The most distinctive residue at this site is a loop isoleucine, which offers a binder both a hydrophobic side chain to pack against and a backbone to hydrogen-bond with. It belongs to a serine protease from Paenibacillus, targeted here by a 67-residue minibinder.

Target sequence: MSYFAITQDSRITDAVHLLGDAQMIKKILEQDIIGKRDEILHFDVKPNPGNEYMDYIESHLPIISNRLKQLWLRYDPKLFFKPVILLDQTVMRQEMYWLLIPDLIDCLASASAFHKNGTVKHLVLDRQKIGNCKVFKVAGLIERMIVIRLDVVESMLRRGFTGFQLCKVEMENG

Starting design: GSKEQRKMLAYLEKQFRKVAPRLSPSLRRFLEKSLESIRSKLDNGKKVERKEFKFVLNLLRIIKQAQ

The predicted pose of the binder on its target:
């Protein structure tokens, strides 16, 4: 079974940019927000006539389009998402997005190597530690590493979702 | 006419009150200001453009769908 790291597509130069206080965004990422599950958030977007509203946005937070969230829930019904509305007041546009709160999985293999500053140099995951997880975050990394399973990837590609890049992750069959 | 626009505003205000407890403080304030802007225009005899009503209506609909 193959797994892929997902990131925002850096080739899309007009990707929407979320405005907001970086410290507030960090608090959202670090806090347990399960107790306020039904609270609806918003972010203003930077005005740009060419703004592209992609399916996967990850400049500060991993937020996904409504149609991508629906696809991911078909593969993994336990995924947790918090509703986010993107607002562009200059053109009176609003779009529903979803903040992914992924499960954190301790799946690093011993073959993984790190630079002196702690960033990952060579990433290897332990297939047995992943189990049946389809969309998850890798524990033990400084970098945000969201990983998705091949079956989810194939469905995303078949259906024409946009705004992401995929990098195959090396696996160890432990 | 003006009576129709005031009825639409009353409808939007009612829909807002239904969802207001679920909104973040900043989103709640945004909608409050949007509705007050519409009311101020009507109170001053100004025409409110269809797109202004549509923007608030669509925002409230999206909020309602975020169950």
């Amino acid at each position: 079974m193959s797994y892929f790291a997902i990131t925002q597509d850096s080739r899309i130069t007009d990707a929407v940019h979320l405005l907001g206080d970086a410290q507030m965004i960090k608090k959202i990422l670090e806090q347990d927000i399960i107790g306020k599950r039904d609270e609806i958030l918003h972010f203003d977007v930077k005005p740009n006539p060419g703004n592209e509203y992609m399916d996967y946005i990850e400049s500060h937070l991993p937020i996904i389009s409504n149609r991508l969230k629906q696809l991911w829930l078909r593969y993994d019904p336990k995924l947790f998402f918090k509703p986010v509305i993107l607002l562009d007041q200059t053109v009176m546009r609003q779009e529903m997005y979803w903040l992914l709160i992924p499960d954190l999985i301790d799946c690093l293999a011993s073959a993984s190597a790190f630079h002196k500053n702690g960033t990952v140099k060579h990433l290897v995951l332990d297939r047995q530690k992943i189990g049946n997880c389809k969309v998850f975050k890798v524990a033990g990394l400084i970098e945000r590493m969201i990983v998705i399973r091949l079956d989810v990837v194939e469905s995303m590609l078949r259906r024409g979702f946009t705004g992401f890049q995929l990098c195959k992750v090396e696996m160890e069959n432990g | 006419g003006s009576k129709e626009q005031r009825k639409m505003l009353a409808y939007l205000e009612k829909q807002f009150r239904k969802v207001a407890p679920r909104l973040s403080p900043s989103l709640r304030r945004f909608l409050e200001k949007s509705l007050e802007s519409i009311r101020s225009k009507l109170d001053n005899g100004k025409k409110v453009e269809r797109k202004e009503f549509k923007f608030v209506l669509n925002l409230l609909r999206i909020i309602k769908q975020a169950q």

That isoleucine is target Ile40, met by the end of the binder's first helix and the following loop. Helix 2 reaches target His42, Leu87 and Gln89, while helix 3 lies across strands carrying target Ile85, Met92, Gln94 and Met96. All structures and outcomes here are computed: a model's assessment of the interface decides each verdict, not an assay. Each mutant is built on the working design, the best so far, and compared with it.

## Mutant 1: positions 34, 62 and 63

Together, p.Ser34Leu, p.Ile62Leu and p.Ile63Ala are favored by the calculation, and all three enter the working design. In helix 3, Leu62 keeps the isoleucine's contacts with target Ile85, Gln94 and Met96 and adds Glu95. Ala63 only grazes target Ile40 and Ile85, where Ile63 packs. Position 34, in helix 2, has no stable target contact either way. Leucine may fit the strand surface better, but no single substitution can be credited.

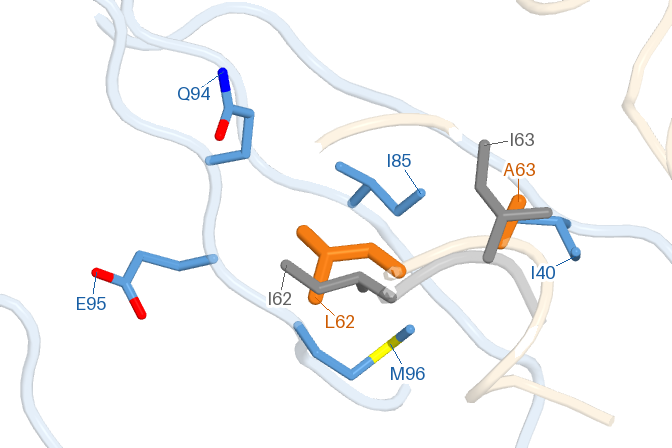
Binder p.Ile62Leu and p.Ile63Ala beside target Ile40, Ile85, Gln94, Glu95 and Met96, with old side chains gray, new ones orange and target residues blue. Throughout, dashed lines are the polar contacts of just the one model drawn; some don't hold up in repeat predictions, and the text doesn't count them.

## Mutant 2: positions 23 and 30

With p.Leu23Ala and p.Phe30Leu, predicted affinity is lower. The loop alanine hardly reaches target Ile40, against which Leu23 packs. In helix 2, Leu30 replaces the ring's packing on target Leu87 and Gln89 with glancing contact, and binder Leu59 also loses target Leu87. Either substitution could be responsible, and neither is kept.

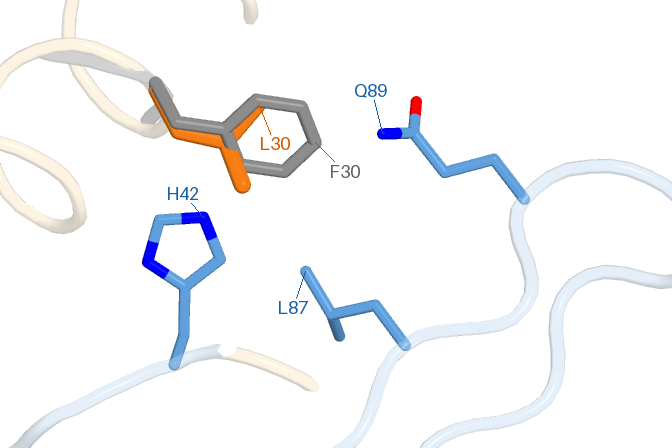
Binder p.Phe30Leu with target His42, Leu87 and Gln89.

## Mutant 3: position 22

Substituting p.Arg22Tyr at the end of helix 1 leaves predicted affinity about the same. The salt bridge to target Asp38 goes, the backbone hydrogen bond to target Ile40 stays, and binder Ala66 picks up target Met96. The backbone bond, available to either residue, may matter more than the charge. The working design keeps arginine.

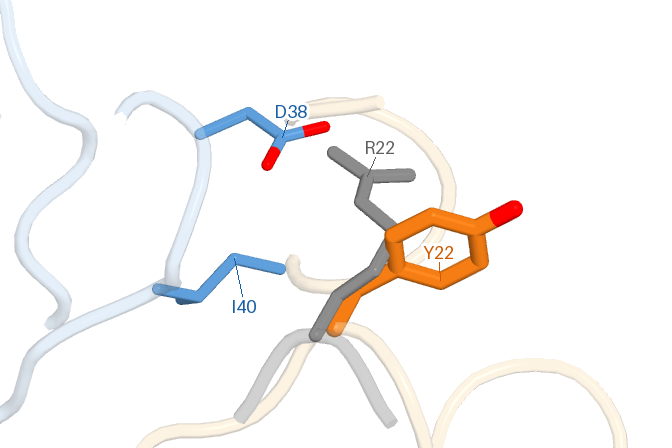
Binder p.Arg22Tyr with target Asp38 and Ile40.

## Mutant 4: position 23

On its own, p.Leu23Thr is disfavored by the calculation. Leucine packs against target Ile40, whereas the shorter, more polar threonine only brushes Ile40 and Glu39. Alanine also falls short in mutant 2, so this loop position appears to need hydrophobic reach, and Leu23 stays.

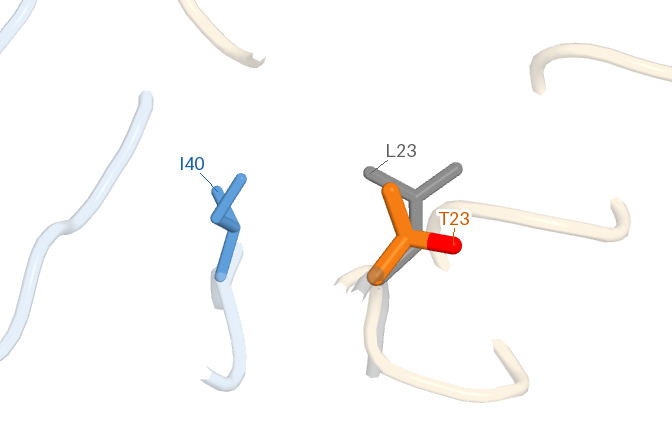
Binder p.Leu23Thr with target Ile40.

## Mutant 5: positions 24, 25 and 26

Combining p.Ser24Gly, p.Pro25Lys and p.Ser26Val lowers predicted affinity. The loop's Ser24 packs against target Glu39 and Leu41 and hydrogen-bonds to the Ile40 backbone, all of which glycine loses. In helix 2, position 25 skims target Glu39 either way, while Val26 gains packing on target His42. Losing the serine's bonds is the likeliest cost, though it is not isolated. The set is dropped.

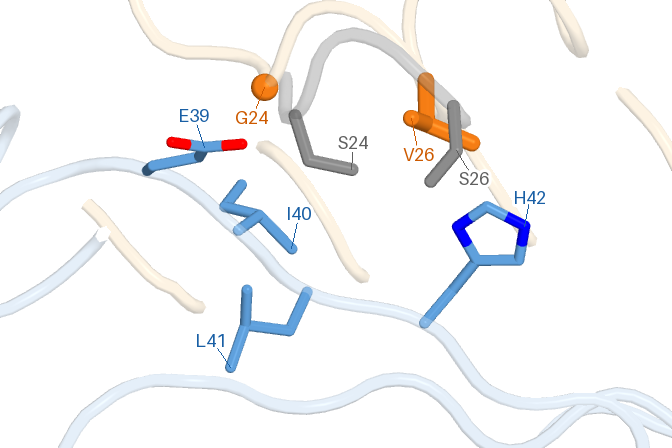
Binder p.Ser24Gly and p.Ser26Val with target Glu39, Ile40, Leu41 and His42.

## Mutant 6: position 61

The calculation is essentially indifferent to p.Arg61Lys. Neither side chain makes a lasting target contact from this helix 3 position, and the positive charge is conserved, so little would be expected to change. Arg61 remains.

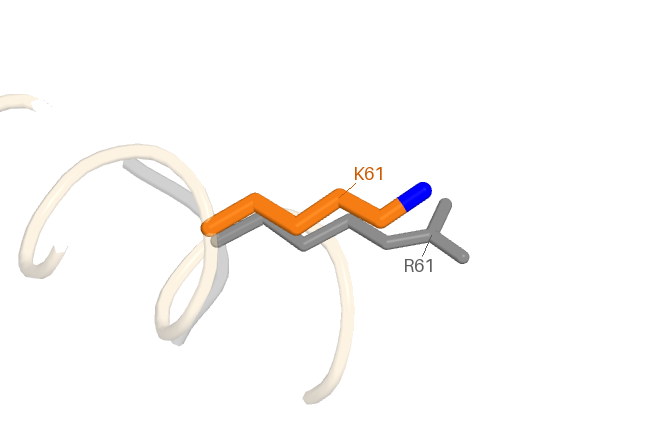
Binder p.Arg61Lys, with no target residue near enough to draw.

## Mutant 7: positions 27 and 62

Predicted affinity is much lower with p.Leu27Met and p.Leu62Asn, and the model cannot place the binder with confidence. In the working design, Leu27 of helix 2 packs against target Ile40 and His42, and Leu62 covers target Ile85 and Gln94 through Met96. A short polar amide seems poorly suited to that partly hydrophobic patch, although the methionine may contribute. Both leucines stay.

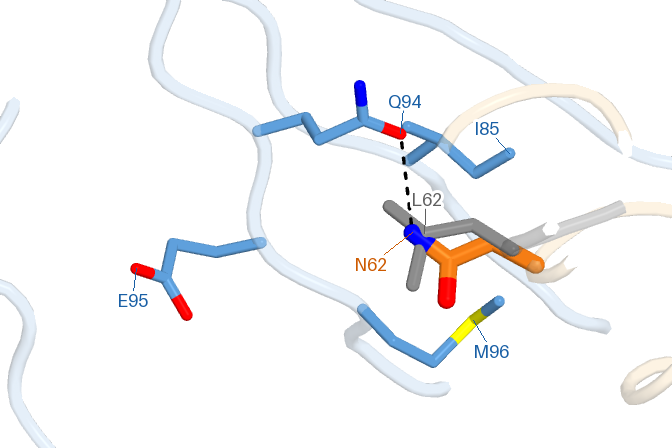
Binder p.Leu62Asn with target Ile85, Gln94, Glu95 and Met96.

## Mutant 8: positions 23, 55 and 62

The trio p.Leu23Gln, p.Phe55His and p.Leu62Gln is strongly disfavored by the calculation, and the binder sits differently. Gln23 loses target Ile40. His55, in helix 3, only grazes target Met92 and Gln94, where phenylalanine packs, and Gln62 makes just light contact with target Ile40 and Ile85. Making three hydrophobic contacts polar at once probably undermines the original pose. None carries forward.

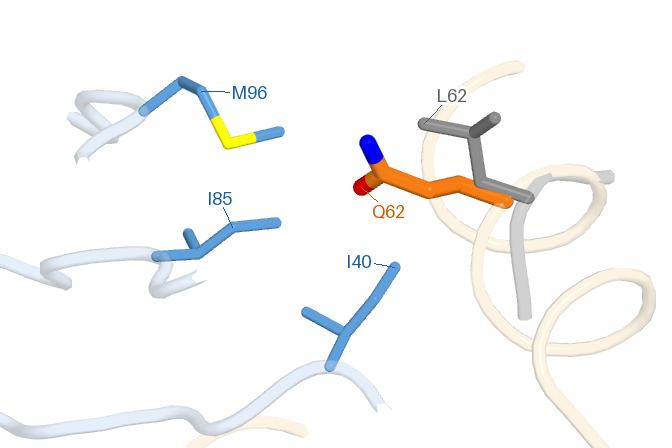
Binder p.Leu62Gln with target Ile40, Ile85 and Met96, the old binder overlaid on the new pose.

## Mutant 9: position 58

For p.Asn58Arg in helix 3, predicted affinity is lower. Both residues pack against target Gln94, so the contacts do not explain the difference. The longer, charged side chain gains no new partner, and asparagine is retained.

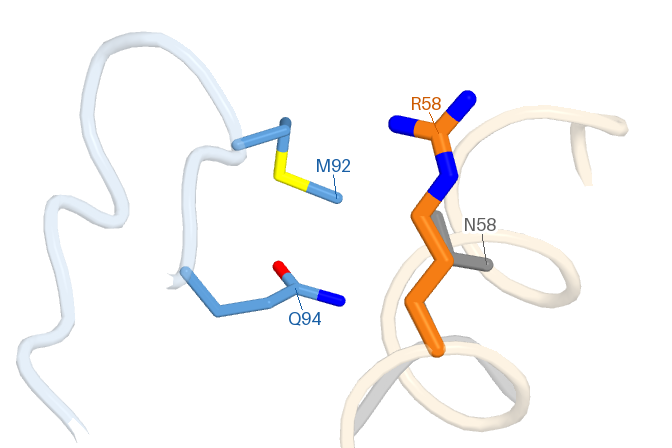
Binder p.Asn58Arg with target Met92 and Gln94.

## Mutant 10: position 63

The single substitution p.Ala63Gly is heavily disfavored by the calculation. Alanine lightly touches target Ile40 and Ile85, glycine only Ile40, and neighboring binder Leu62 loses target Glu95. That is little lost contact for so large an effect. Glycine is a poor helix former, so it may loosen the end of helix 3. Ala63 stays.

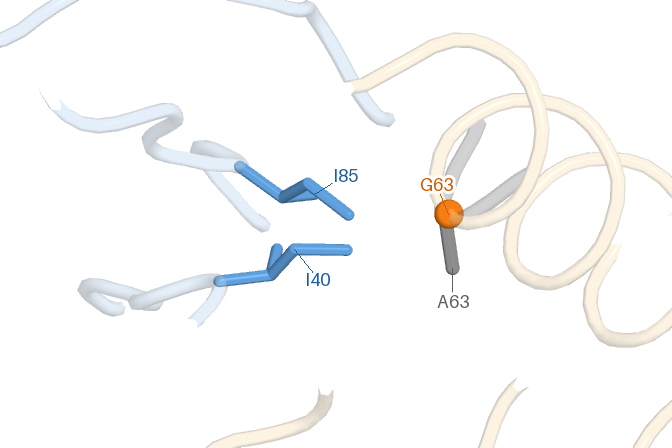
Binder p.Ala63Gly with target Ile40 and Ile85.

## Mutant 11: position 30

With p.Phe30Val, predicted affinity is much higher, and valine joins the working design. Phenylalanine packs against target Leu87 and Gln89, while valine only skims those two and His42. Binder Phe55, however, gains packing on target Gln89, so removing the ring may let helix 3 settle more closely. Smaller is not automatically better: leucine makes similarly light contacts in the disfavored mutant 2, though p.Leu23Ala clouds that comparison.

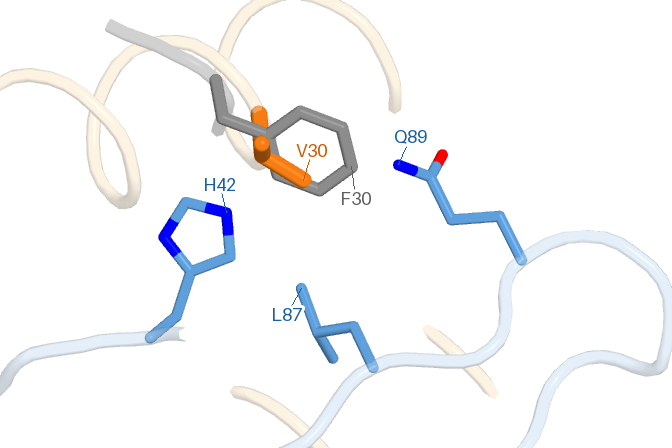
Binder p.Phe30Val with target His42, Leu87 and Gln89.

## Mutant 12: positions 22 and 66

The pair p.Arg22Lys and p.Ala66Leu is disfavored by the calculation. Lys22 keeps the backbone bond to target Ile40 and forms a salt bridge with target Asp38. Near the binder's C terminus, Leu66 adds target Ile85, Met96 and Trp98 to alanine's contacts with Ile40 and Pro83. These richer contacts do not account for the result, and neither substitution is adopted.

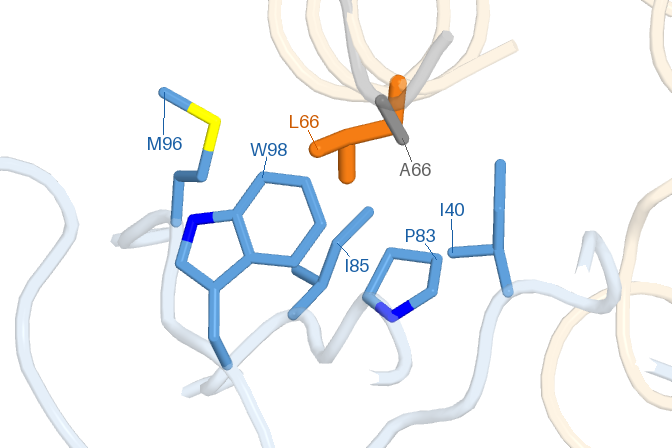
Binder p.Ala66Leu with target Ile40, Pro83, Ile85, Met96 and Trp98.

## Mutant 13: positions 59 and 65

Introducing p.Leu59Ile and p.Gln65Asp in helix 3 raises predicted affinity, and both pass into the working design. Ile59 keeps target Leu87 and trades target Ile85 for Gln94, while position 65 has no persistent target contact before or after. The branched isoleucine may suit the strand surface better, but an indirect effect of the aspartate cannot be excluded.

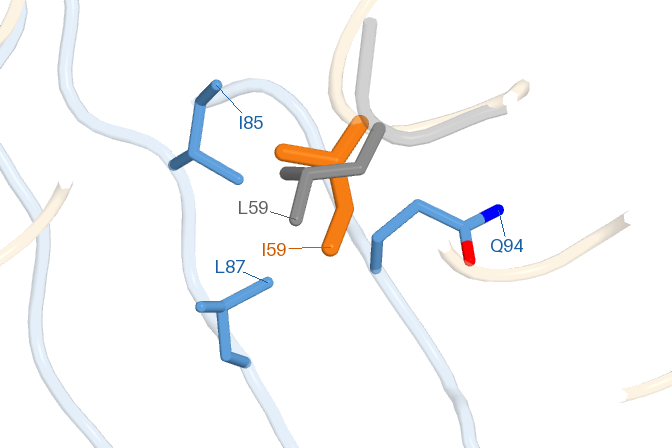
Binder p.Leu59Ile with target Ile85, Leu87 and Gln94.

## Mutant 14: positions 22, 23 and 27

The calculation strongly disfavors p.Arg22His, p.Leu23Ala and p.Leu27Glu together, yielding no reliable binding mode. All three original residues pack against target Ile40, with Arg22 also touching target Asp38 and Leu27 target His42. Shrinking one leucine and putting a charge in place of the other plausibly breaks up the hydrophobic cluster around Ile40. The working design is unchanged.

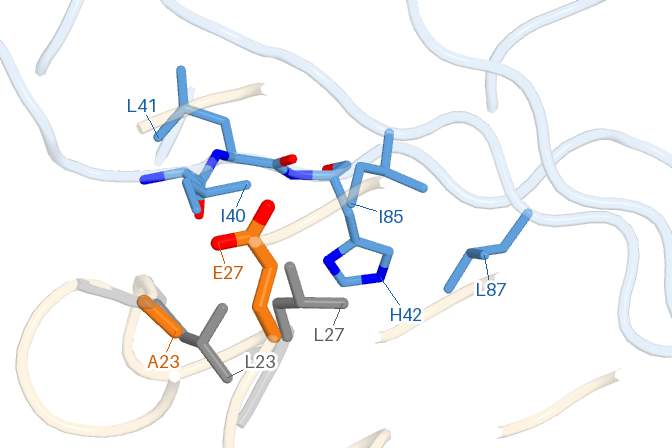
Binder p.Leu27Glu and p.Leu23Ala with target Ile40, Leu41, His42, Ile85 and Leu87, the mutant overlaid on the earlier pose.

## Mutant 15: positions 51, 52 and 58

When p.Lys51Glu, p.Glu52Arg and p.Asn58His are combined in helix 3, predicted affinity is far lower and the binder's placement is uncertain. Lys51 and Glu52 normally pack against target Met92, presumably through their aliphatic portions, and Asn58 against target Gln94. The two charge reversals and the added ring cannot be separated, and all are discarded.

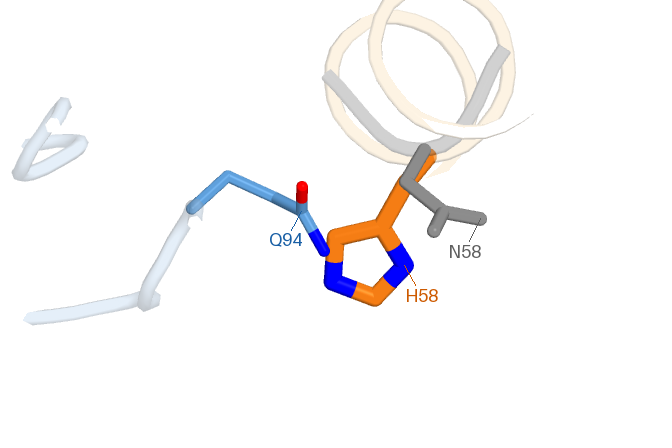
Binder p.Asn58His with target Gln94, the mutant overlaid on the earlier pose.

## Mutant 16: positions 24 and 27

Pairing p.Ser24Arg with p.Leu27Gln is strongly disfavored by the calculation, and no dependable pose emerges. Arginine may be too bulky where serine nestles against target Glu39 and Leu41 and bonds to the Ile40 backbone. Glutamine also brings polarity where leucine packs against target Ile40 and His42. Ser24 and Leu27 remain.

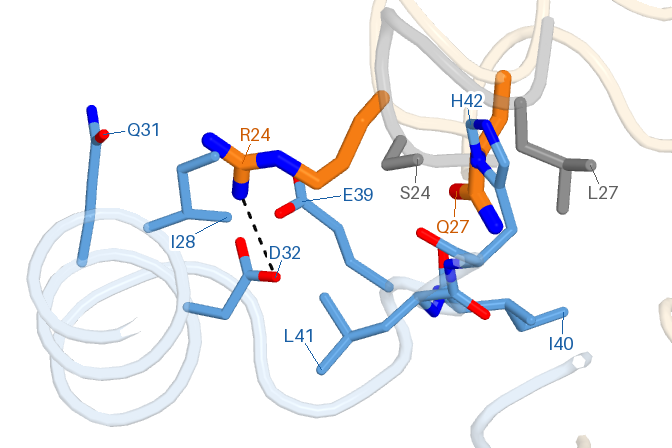
Binder p.Ser24Arg and p.Leu27Gln with target residues including Glu39, Ile40, Leu41 and His42.

## Mutant 17: positions 51 and 58

Under p.Lys51Glu and p.Asn58Asp, predicted affinity is much lower and the binder shifts to another pose. Position 51 loses target Met92 and position 58 loses target Gln94, neither finding a stable replacement. Added negative charge may suit this face poorly. Glu51 also appears in mutant 15, but is never tested alone. Neither substitution is kept.

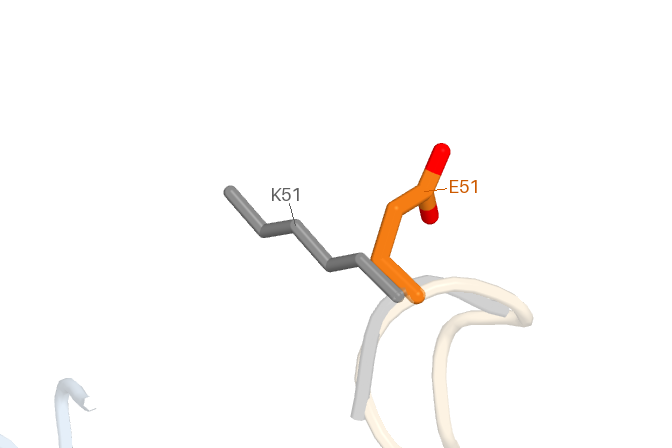
Binder p.Lys51Glu, with the old binder overlaid on the new pose and no target residue near enough to draw.

## Mutant 18: positions 55, 59 and 66

The set p.Phe55Thr, p.Ile59Asn and p.Ala66Trp is heavily disfavored by the calculation, which finds no convincing placement. Phe55 normally spans target Leu87, Gln89 and Met92 through Gln94, and Ile59 packs against target Leu87 and Gln94. Small polar replacements probably strip away much of that packing, while tryptophan may crowd the spot where Ala66 meets target Ile40 and Pro83. The set is not adopted.

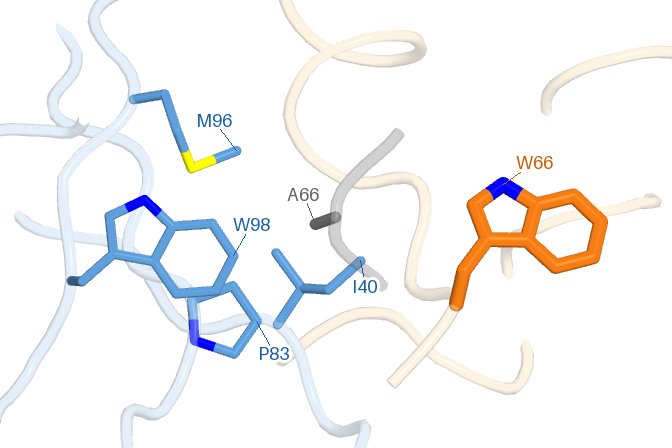
Binder p.Ala66Trp with target Ile40, Pro83, Met96 and Trp98, the mutant overlaid on the earlier pose.

## What this target wants from a binder

The best design overall is mutant 13, carrying p.Phe30Val, p.Ser34Leu, p.Leu59Ile, p.Ile62Leu, p.Ile63Ala and p.Gln65Asp. Its interface is confidently modelled, and its predicted affinity is much higher than the starting design's.

Final design: GSKEQRKMLAYLEKQFRKVAPRLSPSLRRVLEKLLESIRSKLDNGKKVERKEFKFVLNILRLAKDAQ

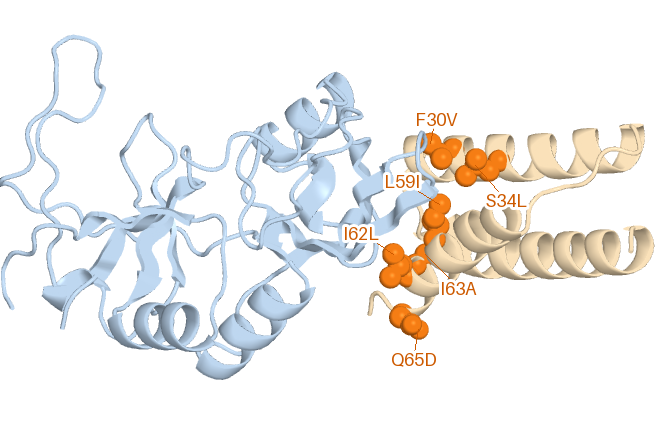
The whole final complex, with the target pale blue, the binder pale orange and side chains that differ from the start as orange spheres.

The predictions favor a binder that surrounds target Ile40, with leucines at 23 and 27 for packing and hydrogen bonds from the backbone at 22 and a serine at 24. On the target's strands, they favor a hydrophobic helix face: aromatic Phe55 against target Leu87 through Gln94, and aliphatic Ile59 and Leu62 against the patch formed by target Ile85, Leu87, Gln94 and Met96. At the edges, Lys51 and Glu52 rest on target Met92, and Asn58 on target Gln94.

Modest side chains are favored nearby, most clearly valine over phenylalanine at 30, with alanines retained at 63 and 66. The predictions argue against glycine at 63, threonine at 23 and arginine at 58. On evidence from combined substitutions, they also discourage polar residues at 27, 55, 59 and 62, replacing Ser24, an acid at 51 and extra bulk at 66.